How does a binder hold on to a site made largely of β-strands, where aromatic rings lie among charged side chains and polar backbone groups? It has to cover the greasy surfaces while giving any buried polar atoms a partner to replace water. Here a nanobody faces that problem on pyrimidine/purine nucleoside phosphorylase from Massilia.

Target: MGNSQFDHVSVTKKANIYFDGKCISHNLVFPDQTRKTLGVIMPGTLTFGTDTPEVMEIVQGKCRARIGPDGEWKTYEGGQQFRVPGQSSFEIEVSEPVHYVCHFSNQ

Starting nanobody: QVQLVETGGGLVQAGGSLRLSCAASGRSLSNLIMAWFRQAPGTEREFVALITRRGYAHYADSVKGRFVISRDNDKNMAYLQMNSLKSEDTAIYYCGAWEVDGGWYPLDPNANYYWGQGTQVTVSS

This is the structural model for those sequences.
């Protein structure tokens, strides 16, 4: 369970922009050098490939997601999270704008 | 900026092989996801294969077992070895690159990858 805010972080000014702006995030670097992203996904259905393992924390919003094209859809809202393996993909169907934090496994 | 130029397309008989090359300039490939997409006339562009920075490959089901994607970061090149070609593989093949700053890469043919101009592959029966 995290705070409503992060303190003492470096924020990369250049945003990550996916799908012509339907998903936008910023990279955060913490004092211990761990990295997270903080972002928003607007309503729609998007598929992302993953490089390293991660935990998707849903801060606010409503969505459902599945891991890989054959995965089972599961519903998530604020306060919930799900794990995505590295070298994989997930599809996310957003019904209310999702505010998220992505936590990478090697922190 | 990165510029991508595909080569290696052409006419080939069904059952044959081709090797596509994608030469990158302007920056190093070492921090880029490299991908191949294709588009046949009258269809949407579709995902073919993708290779991560660390060398893991993803393939569309339609090409799995027949195509091999690879990369050579020292030469700033990506490759697609296409074996056992079928007539349905006829398409323009596009090399794409994605900068992995946010940990994700879009598996969407309409995503804003850096794109090459494409190379035609025609498989005759």
């Amino acid at each position: 369970m995290g705070n409503s805010q992060f303190d003492h972080v470096s924020v990369t000014k250049k945003a990550n922009i996916y799908f012509d702006g339907k998903c936008i995030s910023h990279n955060l670097v913490f004092p211990d050098q761990t990295r997270k992203t903080l972002g928003v996904i607007m309503p729609g259905t998007l598929t992302f490939g993953t490089d390293t393992p991660e935990v998707m924390e849903i801060v606010q919003g409503k969505c459902r997601a599945r891991i890989g094209p054959d995965g089972e859809w599961k519903t998530y809202e604020g306060g919930q999270q799900f794990r995505v393996p590295g070298q994989s993909s997930f599809e996310i169907e957003v019904s209310e704008p999702v505010h998220y934090v992505c936590h990478f496994s090697n922190q | 900026q990165v510029q991508l130029v595909e080569t290696g397309g052409g006419l080939v008989q069904a059952g044959g092989s081709l090797r596509l090359s994608c030469a990158a300039s302007g920056r190093s490939l070492s921090n880029l996801i490299m991908a191949w997409f294709r588009q046949a006339p009258g269809t949407e562009r579709e995902f073919v294969a993708l290779i991560t920075r660390r060398g893991y490959a993803h393939y569309a089901d339609s090409v799995k077992g027949r195509f091999v994607i690879s990369r050579d970061n020292d030469k700033n090149m990506a490759y697609l070895q296409m074996n056992s070609l079928k007539s349905e593989d006829t398409a323009i093949y596009y090399c794409g690159a994605w900068e992995v700053d946010g940990g994700w890469y879009p598996l969407d043919p309409n995503a804003n990858y850096y794109w090459g101009q494409g190379t035609q592959v025609t498989v005759s029966s």

All structures and binding changes here come from computation, not laboratory measurement. Numbering is sequential along each chain, and residues belong to the nanobody unless marked as the target's. Each mutant is built on and compared with the working design, the best so far.

## Position 100

Does alanine in place of Val100, in the CDR3 loop, make a stronger or weaker binder than the starting design?

Prediction: Neither; they are about level. Valine only grazes target Asp51, and alanine makes no lasting contact, so there seems little to lose. Valine stays.

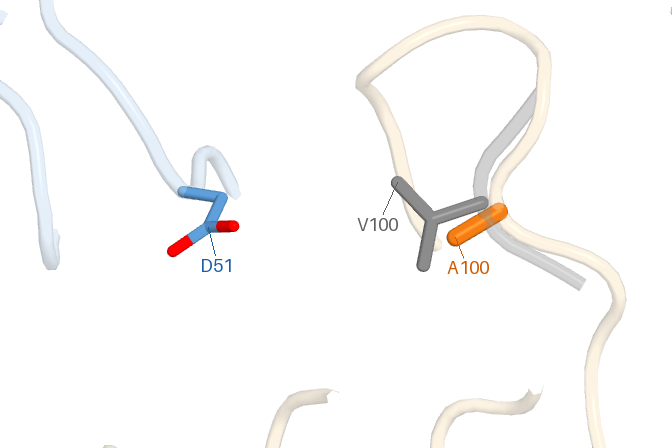
Alanine (orange) in place of Val100 (gray), with target Asp51 (blue). Here and below, any dashes link polar atoms that lie close in one sampled model; the text counts only contacts that most of the models share.

## Positions 101 and 107

Do asparagine in place of Asp101 and phenylalanine in place of Leu107, both in CDR3, raise binding?

Prediction: They do. Position 101 keeps its backbone hydrogen bond to target Asn27, while the new ring rests against target Thr47 and Gly49, which leucine only brushes. Gly103 also gains a backbone bond to target Asp51. Both mutations enter the working design.

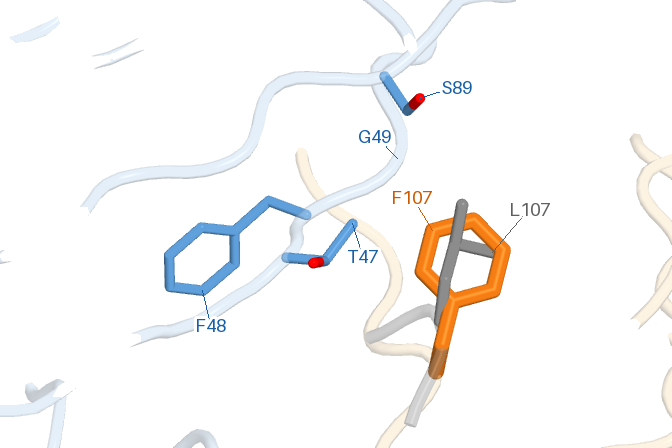
Phenylalanine in place of Leu107, with target Thr47, Phe48, Gly49 and Ser89.

## Positions 56 and 102

Do threonine in place of Tyr56, in CDR2, and leucine in place of Gly102, in CDR3, make a weaker binder?

Prediction: Yes, much weaker. Threonine trades packing against target Gln87 for a hydrogen bond. Leucine presses against target Asn27, Arg35, Thr37 and Phe104, where glycine makes scant contact, and Asn101 loses its bond to target Asn27. The added bulk may displace the loop.

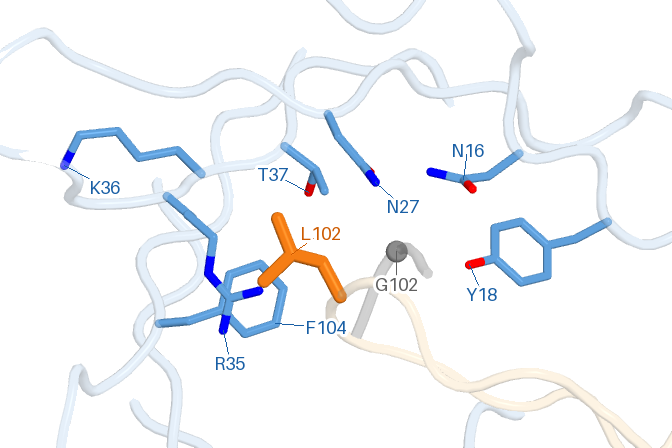
Leucine in place of Gly102, with target Asn27, Arg35, Thr37 and Phe104.

## Positions 56 and 101

Would threonine in place of Tyr56, with aspartate in place of Asn101, hurt the grip?

Prediction: No, it should hold steady. Threonine keeps the packing against target Gln87 and adds a hydrogen bond, while backbone 101 still binds target Asn27. This suggests, without isolating either, that Leu102 drives the previous loss and Phe107 the earlier gain. Neither mutation is kept.

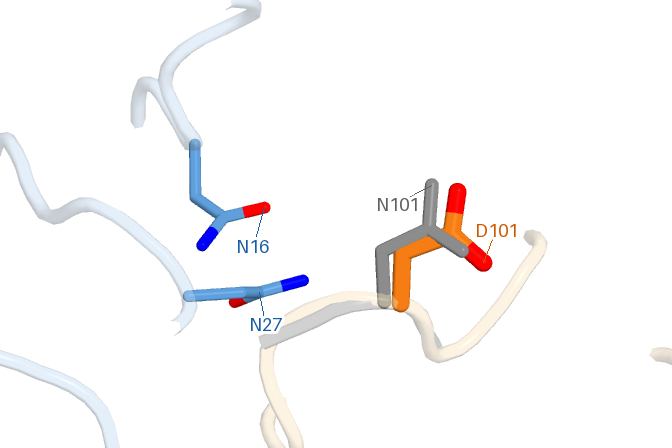
Aspartate in place of Asn101, with target Asn16 and Asn27.

## Position 102

Is binding preserved, improved or reduced with asparagine in place of Gly102?

Prediction: Reduced. Asparagine gains a hydrogen bond to target Asn16, but Thr52, Asn101 and Tyr105 lose bonds to target Gln87, Asn27 and Thr50, respectively. Making room for a side chain apparently costs more than it returns.

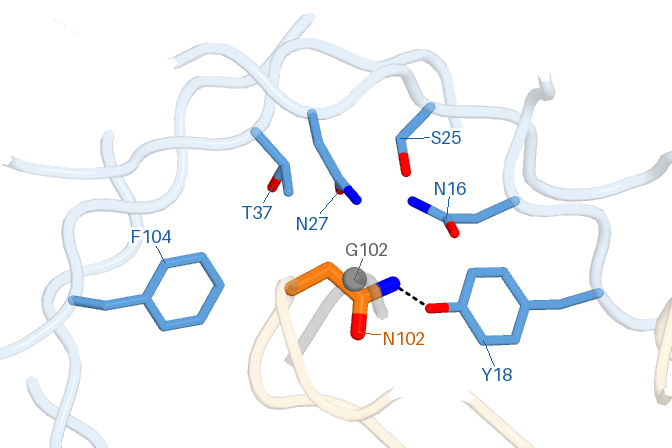
Asparagine in place of Gly102, with target Asn16, Tyr18 and Asn27.

## Positions 98 and 107

Methionine in place of Trp98 and asparagine in place of Phe107, both in CDR3: gain, loss or wash?

Prediction: A large loss. The mutant gives up one ring near target Tyr18 and another lying against target Thr47 and Gly49. It cannot be placed reliably on the target, so no new contacts explain the result.

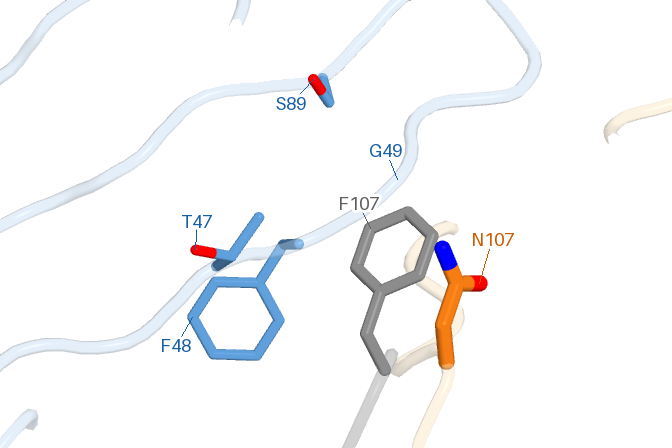
Asparagine in place of Phe107, with target Thr47 and Gly49.

## Position 104

Does threonine in place of Trp104, midway along CDR3, make a stronger or weaker binder?

Prediction: Stronger. Tryptophan touches a broad patch including target Tyr18, Phe48, Met56 and Phe90. Threonine keeps just the packing against target Phe48 and the hydrogen bond to target Glu54. Its smaller size may let the loop settle, since Gly102 now bonds to target Asp51 and Pro106 reaches target Phe48. Thr104 joins the working design.

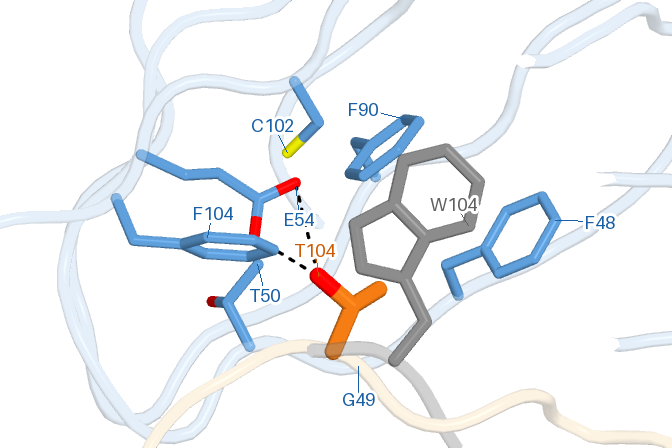
Threonine in place of Trp104, with target Phe48, Glu54 and Phe90.

## Position 102 with Thr104

Does asparagine in place of Gly102 raise binding in this altered loop?

Prediction: No, it lowers it. Asparagine bonds to target Asn27 and touches target Phe104, but forfeits glycine's backbone bond to target Asp51. Glycine may permit a loop shape that other residues resist.

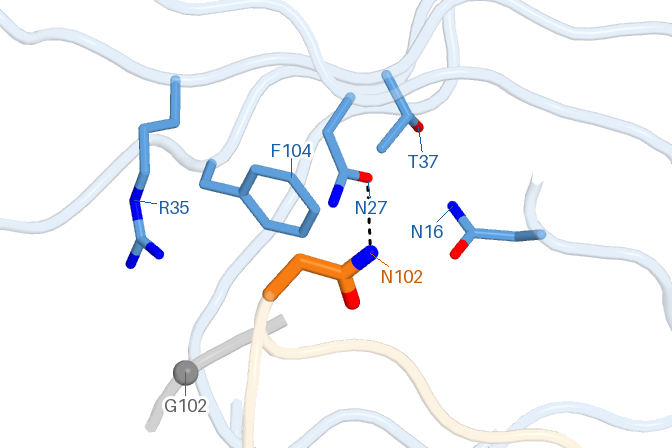
Asparagine in place of Gly102, the old binder overlaid on the new pose, with target Asn27 and Phe104.

## Position 56

Does lysine in place of Tyr56 weaken the binder?

Prediction: No, binding is about unchanged. Lysine hardly reaches target Gln87, so the ring's packing there appears dispensable. Tyrosine stays.

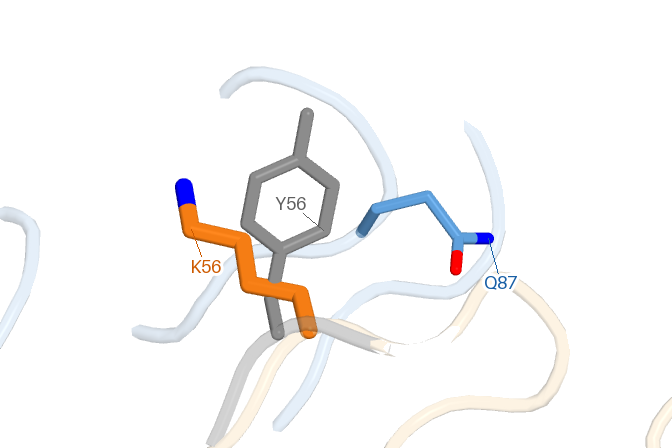
Lysine in place of Tyr56, with target Gln87.

## Positions 102 and 104

Would tyrosine in place of Gly102, with leucine in place of Thr104, hurt the grip?

Prediction: Yes, it would. Tyrosine spreads over target Asn27 and Arg35 to Thr37, and leucine over target Phe48, Phe90 and Phe104. However, the old residues' hydrogen bonds to target Asp51 and Glu54 vanish, and the extra packing seems not to compensate.

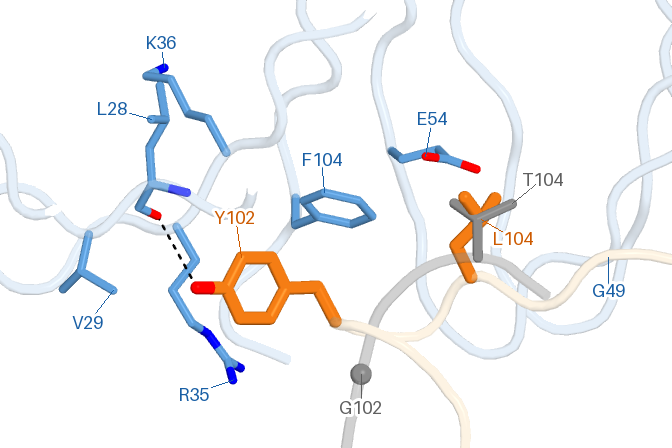
Tyrosine in place of Gly102 and leucine in place of Thr104, the old binder overlaid on the new pose, with target Arg35, Glu54 and Phe104.

## Positions 108 and 112

Is binding preserved, improved or reduced with glutamate in place of Asp108 and aspartate in place of Asn112, late in CDR3?

Prediction: Improved. Glutamate, like aspartate, lies against target Phe19 and bonds to its backbone. Position 112, previously without a steady partner, forms a salt bridge with target Lys14, and Asn110 gains a bond to target Ile17. The charge pair is a plausible cause, though untested alone. Both mutations are carried forward.

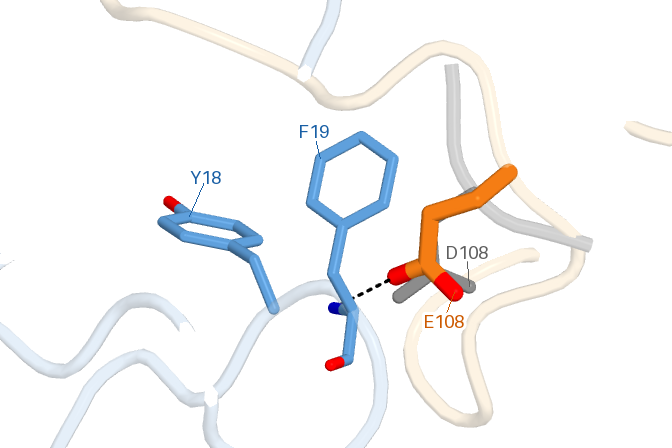
Glutamate in place of Asp108, with target Tyr18 and Phe19.

## Positions 58 and 98

Arginine in place of His58, in CDR2, and leucine in place of Trp98: gain, loss or wash?

Prediction: A large loss. Arginine exchanges histidine's contact with target Ser88 for contacts with target Pro69 and Ser89. Leucine loses tryptophan's packing against target Tyr18, and the Asp112 salt bridge disappears. Either mutation could be responsible.

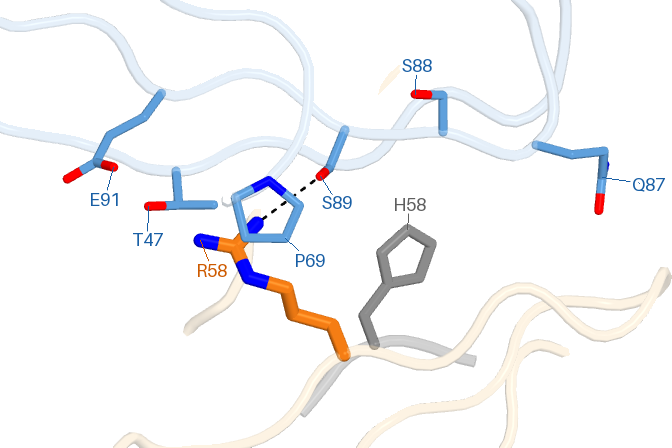
Arginine in place of His58, with target Pro69, Ser88 and Ser89.

## Position 108

Does leucine in place of Glu108 make a stronger or weaker binder?

Prediction: Much weaker. Leucine still touches target Phe19 but has no carboxylate to bond with its backbone, and Pro106 leaves target Phe48. That hydrogen bond probably anchors the loop.

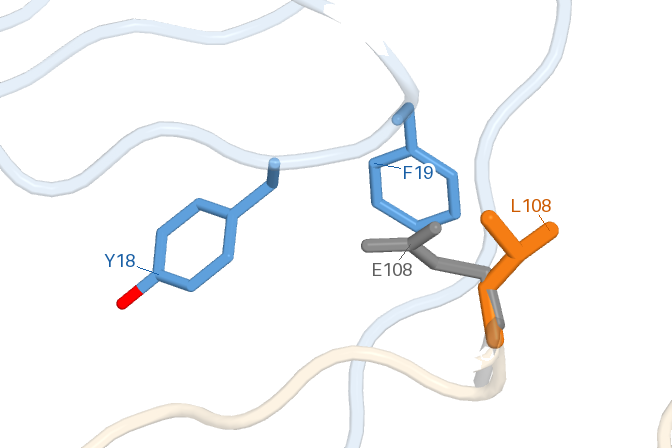
Leucine in place of Glu108, with target Tyr18 and Phe19.

## Position 104 again

Does isoleucine in place of Thr104 raise binding?

Prediction: No, it lowers it sharply. Isoleucine branches like threonine and meets target Phe48 and Phe90, but offers target Glu54 no hydroxyl. Backbone bonds from Gly102 and Gly103 to target Asp51 also break, suggesting that threonine helps position its neighbours.

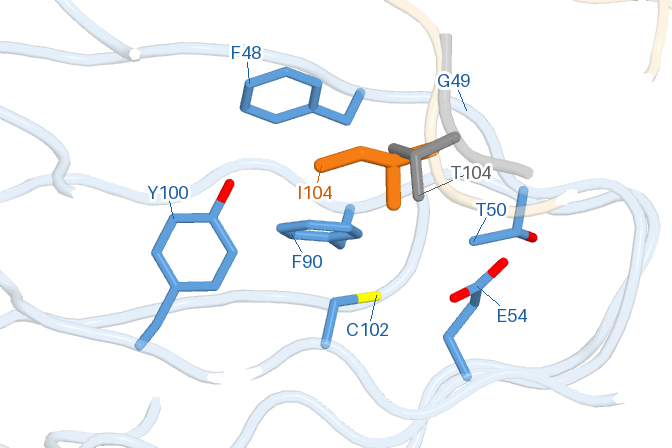
Isoleucine in place of Thr104, with target Phe48, Glu54 and Phe90.

## Position 110

Does aspartate in place of Asn110, in CDR3, weaken the binder?

Prediction: Yes. The bond to the backbone of target Ile17 is lost, probably because an amide can donate a hydrogen bond and a carboxylate cannot. The nearby salt bridge to target Lys14 goes too.

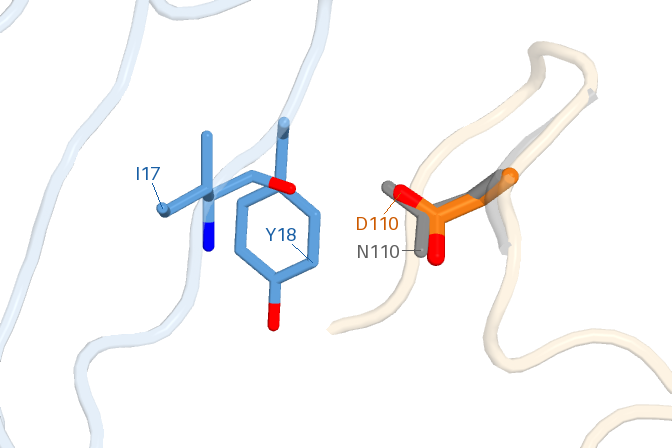
Aspartate in place of Asn110, with target Ile17 and Tyr18.

## Positions 52 and 108

Would histidine in place of Thr52, in CDR2, with phenylalanine in place of Glu108, hurt the grip?

Prediction: Yes, severely. Histidine keeps threonine's contacts with target Gln87 and adds a bond to target Asp51, though Arg54 loses its bond to target Gln87. Phenylalanine, like leucine earlier, touches target Phe19 without bonding to its backbone, making it the likelier cause.

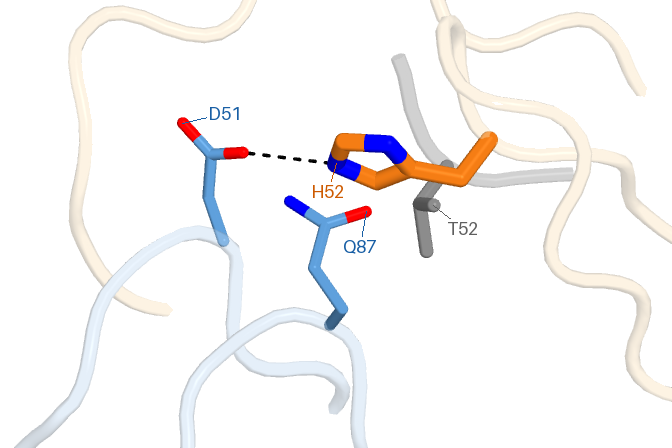
Histidine in place of Thr52, with target Asp51 and Gln87.

## Position 54

Is binding preserved, improved or reduced with leucine in place of Arg54, in CDR2?

Prediction: Preserved. Both residues lean on target Gln87 and bond to it through their own backbone, so the charge appears unnecessary. Arginine stays.

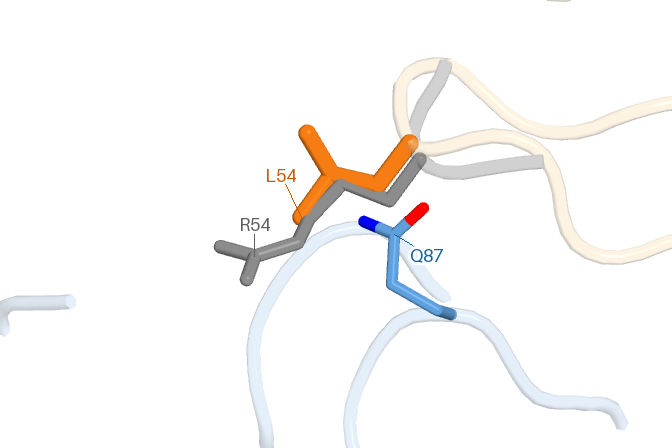
Leucine in place of Arg54, with target Gln87.

## What this target wants

The best design carries Asn101, Thr104, Phe107, Glu108 and Asp112, and is predicted to bind far better than the start.

Final sequence: QVQLVETGGGLVQAGGSLRLSCAASGRSLSNLIMAWFRQAPGTEREFVALITRRGYAHYADSVKGRFVISRDNDKNMAYLQMNSLKSEDTAIYYCGAWEVNGGTYPFEPNADYYWGQGTQVTVSS

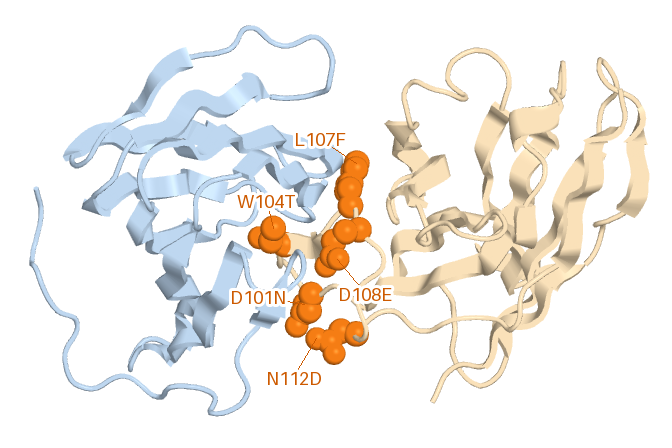
The final complex, with the target pale blue, the binder pale orange and the mutated side chains as orange spheres.

The predictions favor an interface carried by CDR3, whose Gly103, Tyr105 and Phe107 pair backbone to backbone with target Asp51, Gly49 and Thr47. They favor glycine at 102, a small hydrogen-bond donor at 104 for target Glu54, a carboxylate at 108 for the backbone of target Phe19, and an amide at 110 for that of target Ile17. Aromatic rings at 98 and 107 and an acid at 112, facing target Lys14, also look useful, though that evidence comes from paired mutations.

In CDR2, positions 54 and 56 tolerate the substitutions tried. The changes to avoid are a side chain at 102, a purely hydrophobic residue at 104 or 108, and an acid at 110. In these models, extra packing does not make up for losing the hydrogen bonds at 102, 104 and 108.